# Mutating a minibinder against a DUF4252 protein

The starting design was a 70-residue minibinder with two helices joined by a loop, modelled on a DUF4252 domain-containing protein from Prevotellaceae. All structures and binding effects described here were computed, and none was measured.

Target: MPLKRILLVLILAMSSMYSVAQDQLFKQFDDAKGVSTVYISPTMFRLMPKLEFGDKDITKIASKLTKLQVLECERPSLIPTIKKQATNYYKTNKYEVVMKIKDKDERTTIYLKSYGKNNNEFILMNEEPKEITIIQLVGHITLSEIKNIAK

Starting design: DSRRDRERERRRFARIFKRLAKIFKRLIRVVGNPGGDVDVRLSGEERREIINIMLLIYYIIKPLLRRLAQ

Predicted complex (target, then binder):
């Protein structure tokens, strides 16, 4: 095989691995015993714009979300594997750790990745001795839009 | 038995919702009173922005999971 073809194949394979790895993190474990997953599609966000949010602009912000996934694992034997694969994925894909919290035996890490044009991804990983939870939120949301929710 | 399957899924969503609510309540309390073991390398404004994102997630997840648990 010529060197140029080998290099091109490696580049294409690496690109495919990154795309697949992001989705595979949740799919790899969603059928495992002790693991529960929730996936909220973009269509669901658009169909439920005014549901139960009251007077806040949360409905408008929710319509800009493109992905919400939750993974919860209550099987202690899997927690180290899930944590390792998730942290390796976030490190390799240059997610920024923006907050780490340790409260007793509970640890929380919040990651941020910006894709530009107000397209942001937020990851919350919460770890307890017998449970790990990972939340992924992606959307076209700005911090100014979010600022008014806490008021 | 599709009725039993739907009830099992509703209980699963209810458990996840209760877990998320506990996590977010704790995080908001801890970040609001950062005297504990909080490793925060952010300005006060950036911390407030993170809290607002956690509140957004909570306000979105709560009604959606409640709807799915029905």
């Amino acid at each position: 095989m010529p060197l140029k073809r080998i290099l091109l194949v490696l580049i294409l394979a690496m690109s495919s691995m990154y795309s697949v790895a992001q989705d595979q993190l949740f799919k790899q474990f969603d059928d495992a015993k002790g693991v529960s997953t929730v996936y909220i599609s973009p269509t669901m966000f658009r169909l439920m714009p005014k549901l139960e949010f009251g007077d806040k602009d949360i409905t408008k912000i929710a319509s800009k979300l493109t992905k919400l996934q939750v993974l919860e694992c209550e099987r202690p034997s899997l927690i180290p594997t899930i944590k390792k694969q998730a942290t390796n994925y976030y490190k390799t894909n240059k997610y920024e750790v923006v907050m780490k919290i340790k409260d007793k035996d509970e640890r929380t890490t919040i990651y941020l990745k910006s894709y530009g044009k107000n397209n942001n991804e937020f990851i919350l990983m919460n770890e307890e001795p017998k449970e790990i939870t990972i939340i992924q939120l992606v959307g076209h949301i700005t911090l100014s839009e979010i600022k008014n929710i806490a008021k | 038995d599709s009725r039993r399957d739907r009830e099992r899924e509703r209980r699963r969503f209810a458990r996840i919702f209760k877990r998320l609510a506990k996590i977010f309540k704790r995080l908001i309390r801890v970040v609001g009173n950062p005297g504990g073991d909080v490793d925060v390398r952010l300005s006060g404004e950036e911390r407030r922005e993170i809290i607002n994102i956690m509140l957004l997630i909570y306000y979105i997840i709560k009604p959606l999971l409640r709807r799915l648990a029905q």

The first helix lay across the target's strands, with Leu20, Phe24 and Leu27 on largely nonpolar surface and Arg19 and Arg26 paired with glutamates. The loop formed backbone hydrogen bonds with target Lys100 and Lys102. The second helix ran between the target's strands and helices, making mostly hydrophobic contacts.

Each mutant was built from, and compared with, the template, meaning the best design so far. Residues belong to the binder unless labelled as the target's.

## Phenylalanine in place of Asp39, valine in place of Ile60

This mutant was predicted to bind on par with the template, which was retained. In the loop, Phe39 kept the hydrogen bond to target Lys100, which uses only backbone atoms, and added side-chain packing. In the second helix, Val60 still touched target Leu65 but traded target Ala62 for Phe45.

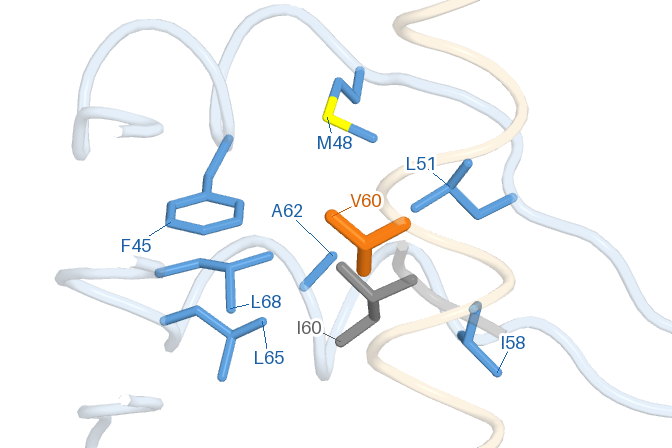
Valine in place of Ile60 near target Phe45, Ala62 and Leu65, with the old side chain gray, the new one orange and target residues blue. Throughout, dashed lines are the polar contacts of just the one model drawn; the text counts only contacts that most of the models share.

## Glutamine in place of Phe13 and Arg19, valine in place of Leu56

Predicted binding was unchanged, and so was the template. Gln19 replaced salt bridges to target Glu128 and Glu131 with a hydrogen bond to Glu128, while Gln13 and Val56 only grazed their nonpolar neighbours. New salt bridges, including Arg15 to target Glu72, may have compensated.

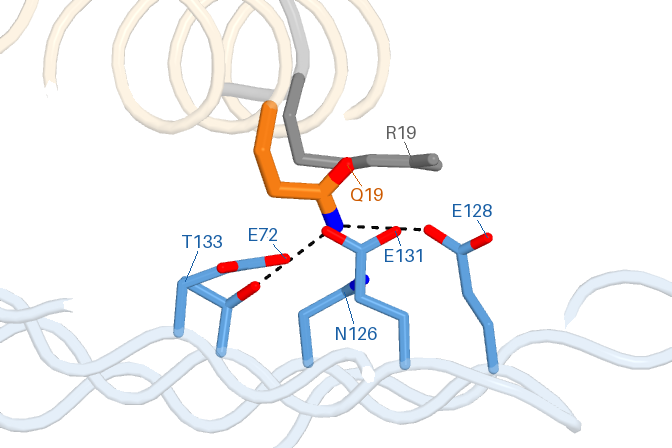
Glutamine in place of Arg19, beside target Glu128 and Glu131.

## Glutamate in place of Arg19, leucine in place of Arg47, isoleucine in place of Asn52

Set against the template, this mutant was far inferior in predicted binding and was dropped. It could not be placed reliably on the target. Glu19 would plausibly repel the glutamates that arginine had paired with, though changes at 47 (against target Met99) and 52 (against target Ile146 and Lys147) could also have contributed.

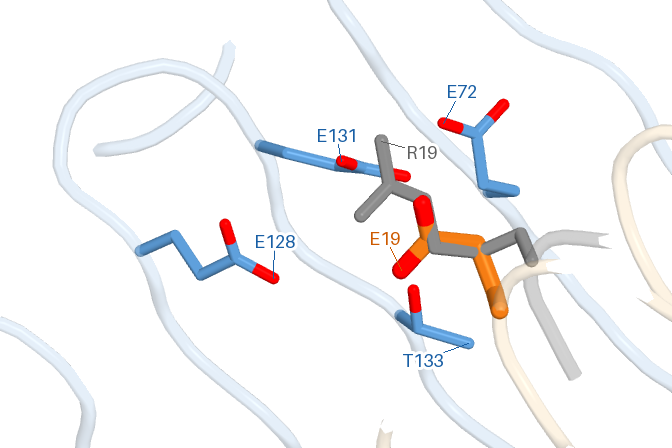
Glutamate in place of Arg19, with target Glu72, Glu128 and Glu131.

## Tryptophan in place of Phe13, lysine in place of Arg19, leucine in place of Tyr59

Binding was computed to be about level with the template, which stayed. Lys19, still positive, preserved both salt bridges. The larger Trp13 reached target Ile40 as well as Val38, whereas Leu59 gave up most of tyrosine's packing on target Ile58 and Ile149.

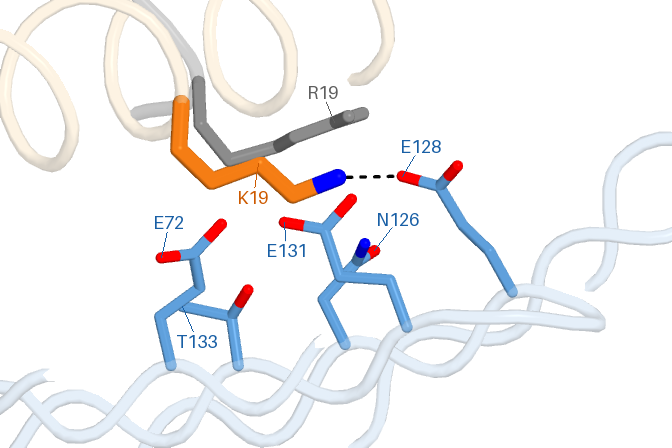
Lysine in place of Arg19, near target Glu128 and Glu131.

## Tyrosine in place of Glu49, lysine in place of Tyr59, isoleucine in place of Pro63

This mutant showed improved predicted binding and became the template. Glu49 had rested on target Leu143. Tyrosine, better suited to nonpolar surroundings, also covered target Ile146 and hydrogen-bonded to the backbone of target Ile141. Lys59 and Ile63 lost their predecessors' packing, although removing proline may have steadied the second helix. No single mutation could be credited.

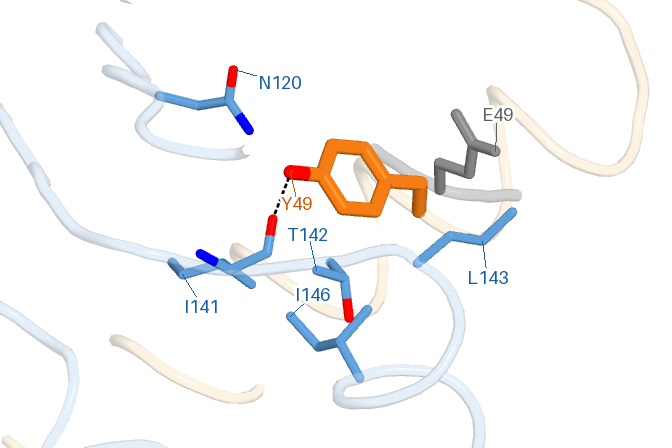
Tyrosine in place of Glu49, among target Ile141, Leu143 and Ile146.

## Lysine in place of Glu9

The mutant's modelled binding was indistinguishable from the template's, and it was not kept. Neither side chain made lasting contact with the target, which probably explains why reversing this first-helix charge mattered little.

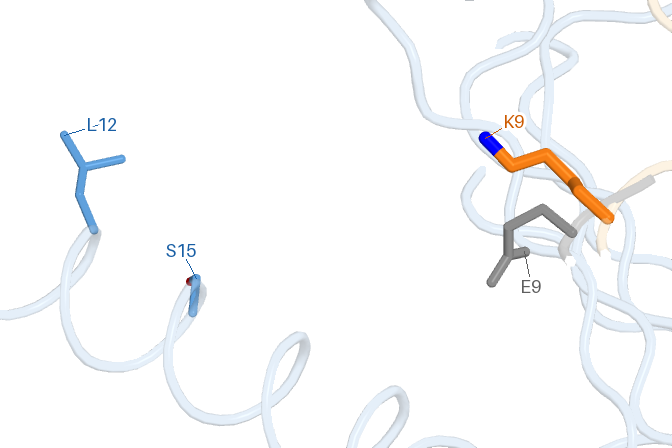
Lysine in place of Glu9, with target Leu12 and Ser15.

## Valine in place of Leu27

Predicted to bind more tightly, this mutant became the template. Leucine had lain on target Thr108 and Leu124. Valine met target Ile101 instead, and Ile23 took up contact with target Leu124. The shorter side chain may have let the first helix sit more comfortably on the strands.

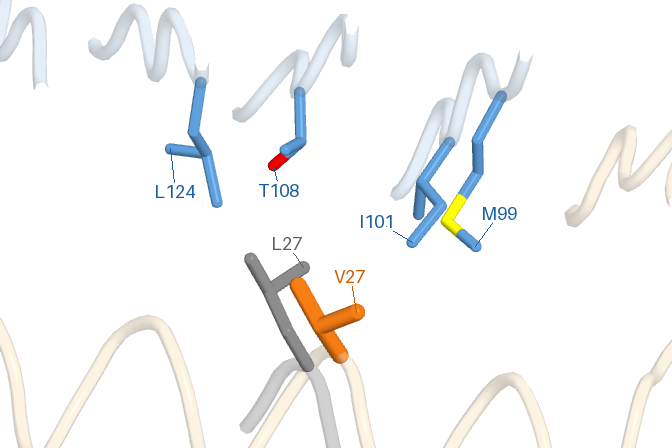
Valine in place of Leu27, near target Ile101, Thr108 and Leu124.

## Methionine in place of Val27

Predicted binding was reduced, so valine stayed. Methionine reached beyond target Ile101 to Thr108, Ile110 and Leu124, but Phe24 lost target Leu124 and Val31 lost target Met99. As with leucine, a longer side chain seemed to gain contacts at its neighbours' expense.

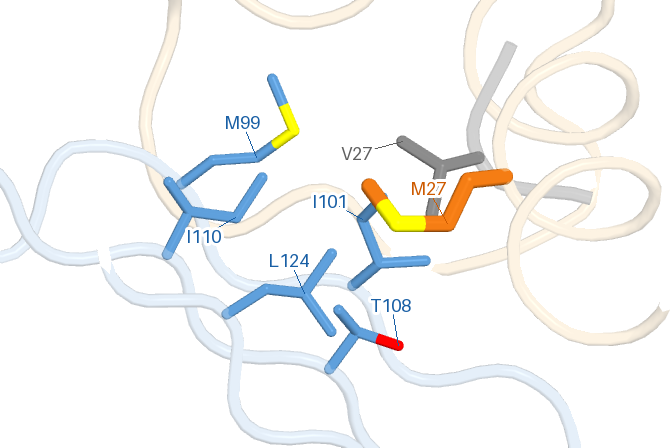
Methionine in place of Val27, among target Ile101, Thr108, Ile110 and Leu124.

## Glutamate in place of Asp39, threonine in place of Arg41

Predicted binding could not be told apart from that of the template, which was retained. Both loop positions had only brushed the target. Glu39 now hydrogen-bonded through its backbone to target Lys100, and Thr41 to target Val98. The contacts do not explain why this brought no gain.

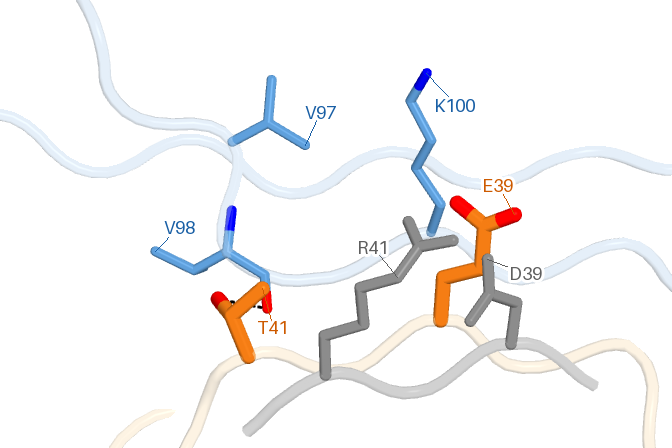
Glutamate in place of Asp39 and threonine in place of Arg41, alongside target Val98 and Lys100.

## Arginine in place of Val30, valine in place of Ile61

The prediction was for tighter binding, and both mutations entered the template. Arg30 kept valine's packing on target Ile101 and added a salt bridge to target Asp103, using both its long hydrocarbon stem and its charged tip. Val61 largely withdrew from target Leu68. The salt bridge is the more obvious explanation, but was not tested alone.

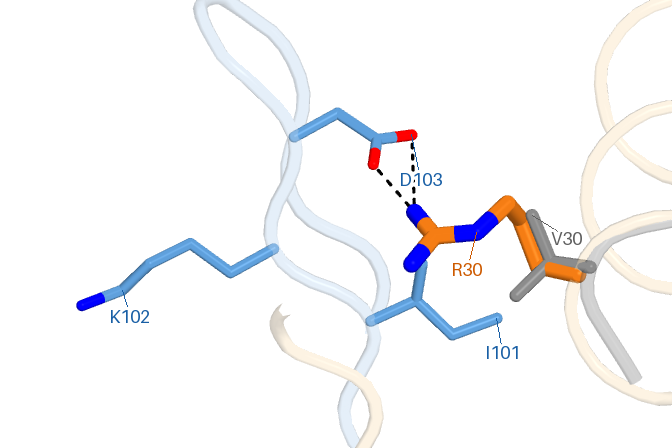
Arginine in place of Val30, beside target Ile101 and Asp103.

## Lysine in place of Arg19, threonine in place of Asn52, aspartate in place of Leu55

This mutant showed weaker predicted binding and was discarded. Lys19 kept both salt bridges but lost packing on target Glu72. Thr52 lacked asparagine's hydrogen bond to the backbone of target Ile146, and charged Asp55 lost leucine's contact with target Ala150. Since Lys19 had been tolerated earlier, the two second-helix mutations seem likelier causes.

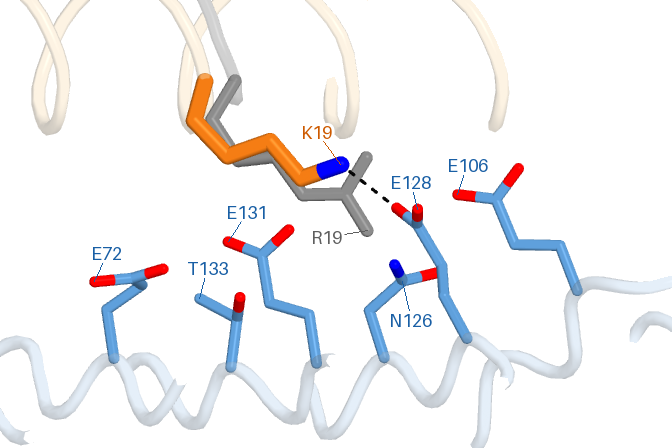
Lysine in place of Arg19, with target Glu72, Glu128 and Glu131.

## Alanine in place of Arg15, glycine in place of Asp37, tyrosine in place of Lys59

Computed binding matched the template's, so nothing was carried forward. Ala15 lost a hydrogen bond to target Ser36, while Gly37 kept the backbone bond to target Lys102 without packing on it. Lys59 had by now settled on target Ile58 and Ile149; tyrosine kept the former and exchanged the latter for target Phe53.

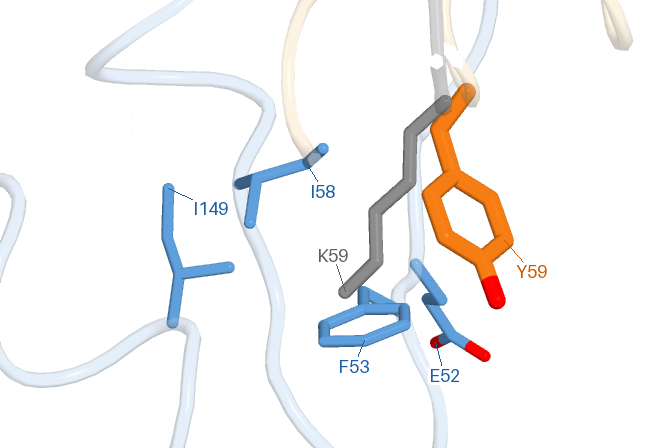
Tyrosine in place of Lys59, near target Phe53, Ile58 and Ile149.

## Tryptophan in place of Leu56, valine in place of Ile60, lysine in place of Arg66

This mutant was predicted to bind far more loosely and was dropped. Trp56 added target Leu137 and Ile149 to leucine's contacts with target Ile61, Leu65 and Ile146. Val60 lost target Met48, and Lys66 kept the salt bridge to target Glu52. Val60 had been tolerated before, so crowding by tryptophan is a plausible, unproven cause.

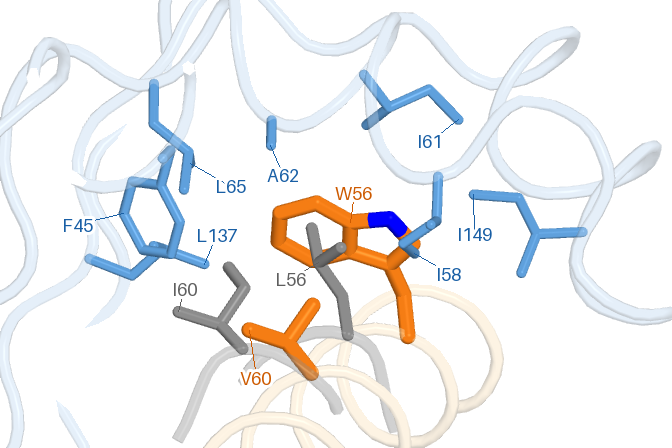
Tryptophan in place of Leu56 and valine in place of Ile60, among target Phe45, Ile61, Leu65 and Leu137.

## Glutamate in place of Arg19, glutamine in place of Arg26, histidine in place of Met54

Predicted binding was greatly reduced, and the template stood. The modelled placement was too uncertain to give contacts. Glu19 again put a negative charge by the target's glutamates, Gln26 could not replace arginine's salt bridges to target Asp103 and Glu106, and His54 introduced polarity where methionine had met target Phe122. Any of these could have hurt.

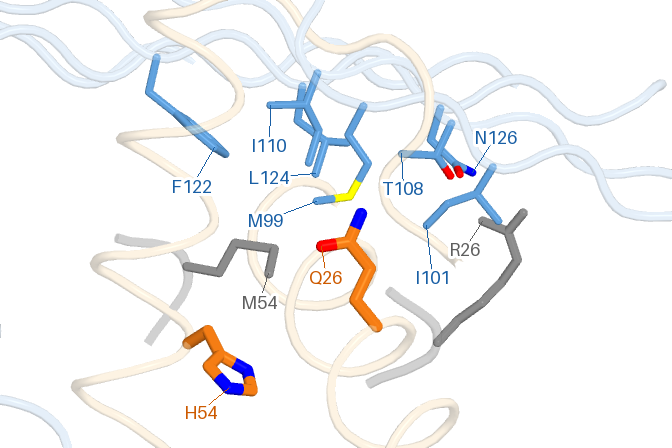
Glutamine in place of Arg26 and histidine in place of Met54, laid onto the template's pose near target Thr108, Phe122 and Asn126.

## Valine in place of Leu20, threonine in place of Val40, phenylalanine in place of Leu64

This mutant was superior in predicted binding and became the template. Val20 still rested on target Val70 and Ile135. Thr40 stayed on target Met99 and added a hydrogen bond to the backbone of target Val98. Phe64 met target Ile40, Met44 and Met48 as leucine had, perhaps filling that patch better. Phe17 also gained packing on target Val38 and Ile40. The mutations' separate shares are unknown.

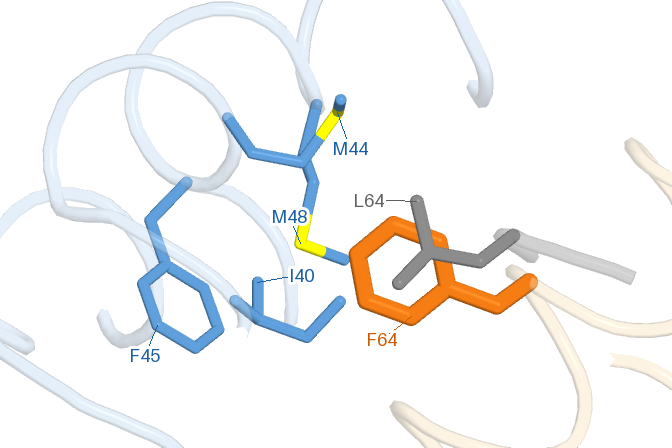
Phenylalanine in place of Leu64, against target Ile40, Met44 and Met48.

## Glutamate in place of Arg6, valine in place of Phe13, leucine in place of Ile50

Binding was expected to be on par with the template, which was kept. Position 6, previously free, gained a salt bridge to target Arg5, and Val13 maintained contact with target Val38. Leu50 stayed on target Met99 and Ile110 while swapping target Leu112 for Phe122, an apparently even nonpolar exchange.

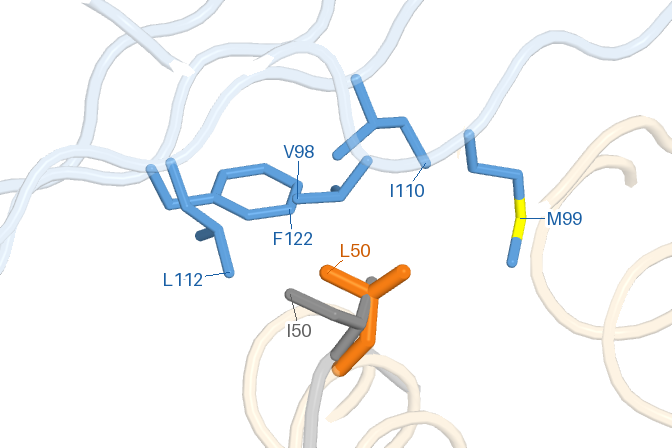
Leucine in place of Ile50, among target Met99, Ile110, Leu112 and Phe122.

## Valine in place of Arg47, methionine in place of Lys59, asparagine in place of Arg66

Predicted binding was essentially unchanged, leaving the template as it was. Position 47 still only skimmed target Met99. Met59 added packing on target Phe53 and Lys56 but lost lysine's hydrogen bond to the backbone of target Ile149, and Asn66 lost the salt bridge to target Glu52. Gains and losses may have cancelled.

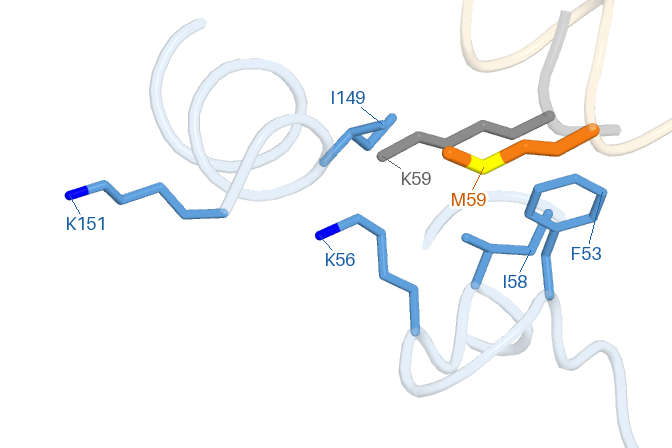
Methionine in place of Lys59, near target Phe53, Lys56, Ile58 and Ile149.

## What the predictions favor for this target

The best design carried Val20, Val27, Arg30, Thr40, Tyr49, Lys59, Val61, Ile63 and Phe64. It was predicted to bind far better than the starting design, with a confidently modelled interface.

Final design: DSRRDRERERRRFARIFKRVAKIFKRVIRRVGNPGGDVDTRLSGEERRYIINIMLLIYKIVKIFLRRLAQ

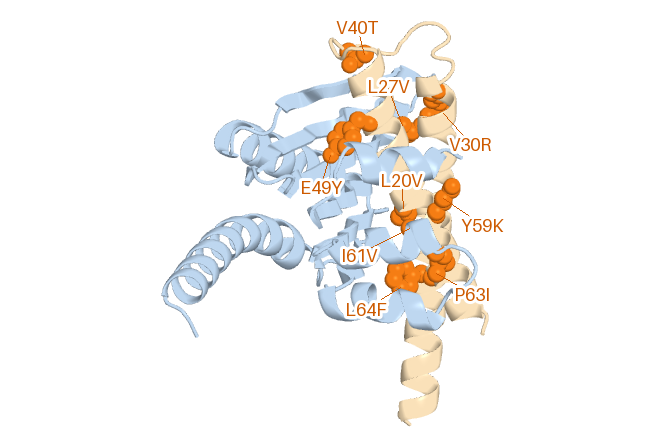
The final complex, with the target pale blue, the binder pale orange and side chains that differ from the start as orange spheres.

On the first helix, the predictions favor nonpolar residues at 16, 20, 23, 24 and 27, flanked by arginines at 19, 26 and 30 that face the target's acidic residues. The clearest evidence, from single mutations, was for valine over leucine or methionine at 27. The loop should keep its backbone pairing with target Lys100 and Lys102, with threonine at 40 bonding to target Val98.

On the second helix, they favor hydrophobic side chains at 50, 53 to 57 and 60, tyrosine at 49 and phenylalanine at 64, although these aromatics arrived alongside other mutations. Positions 13, 39 and 59 accepted varied side chains.

Besides long side chains at 27, the predictions argue against glutamate at 19, which appeared in two large losses. More tentatively, they disfavor tryptophan at 56 and polar or charged residues at 54 and 55.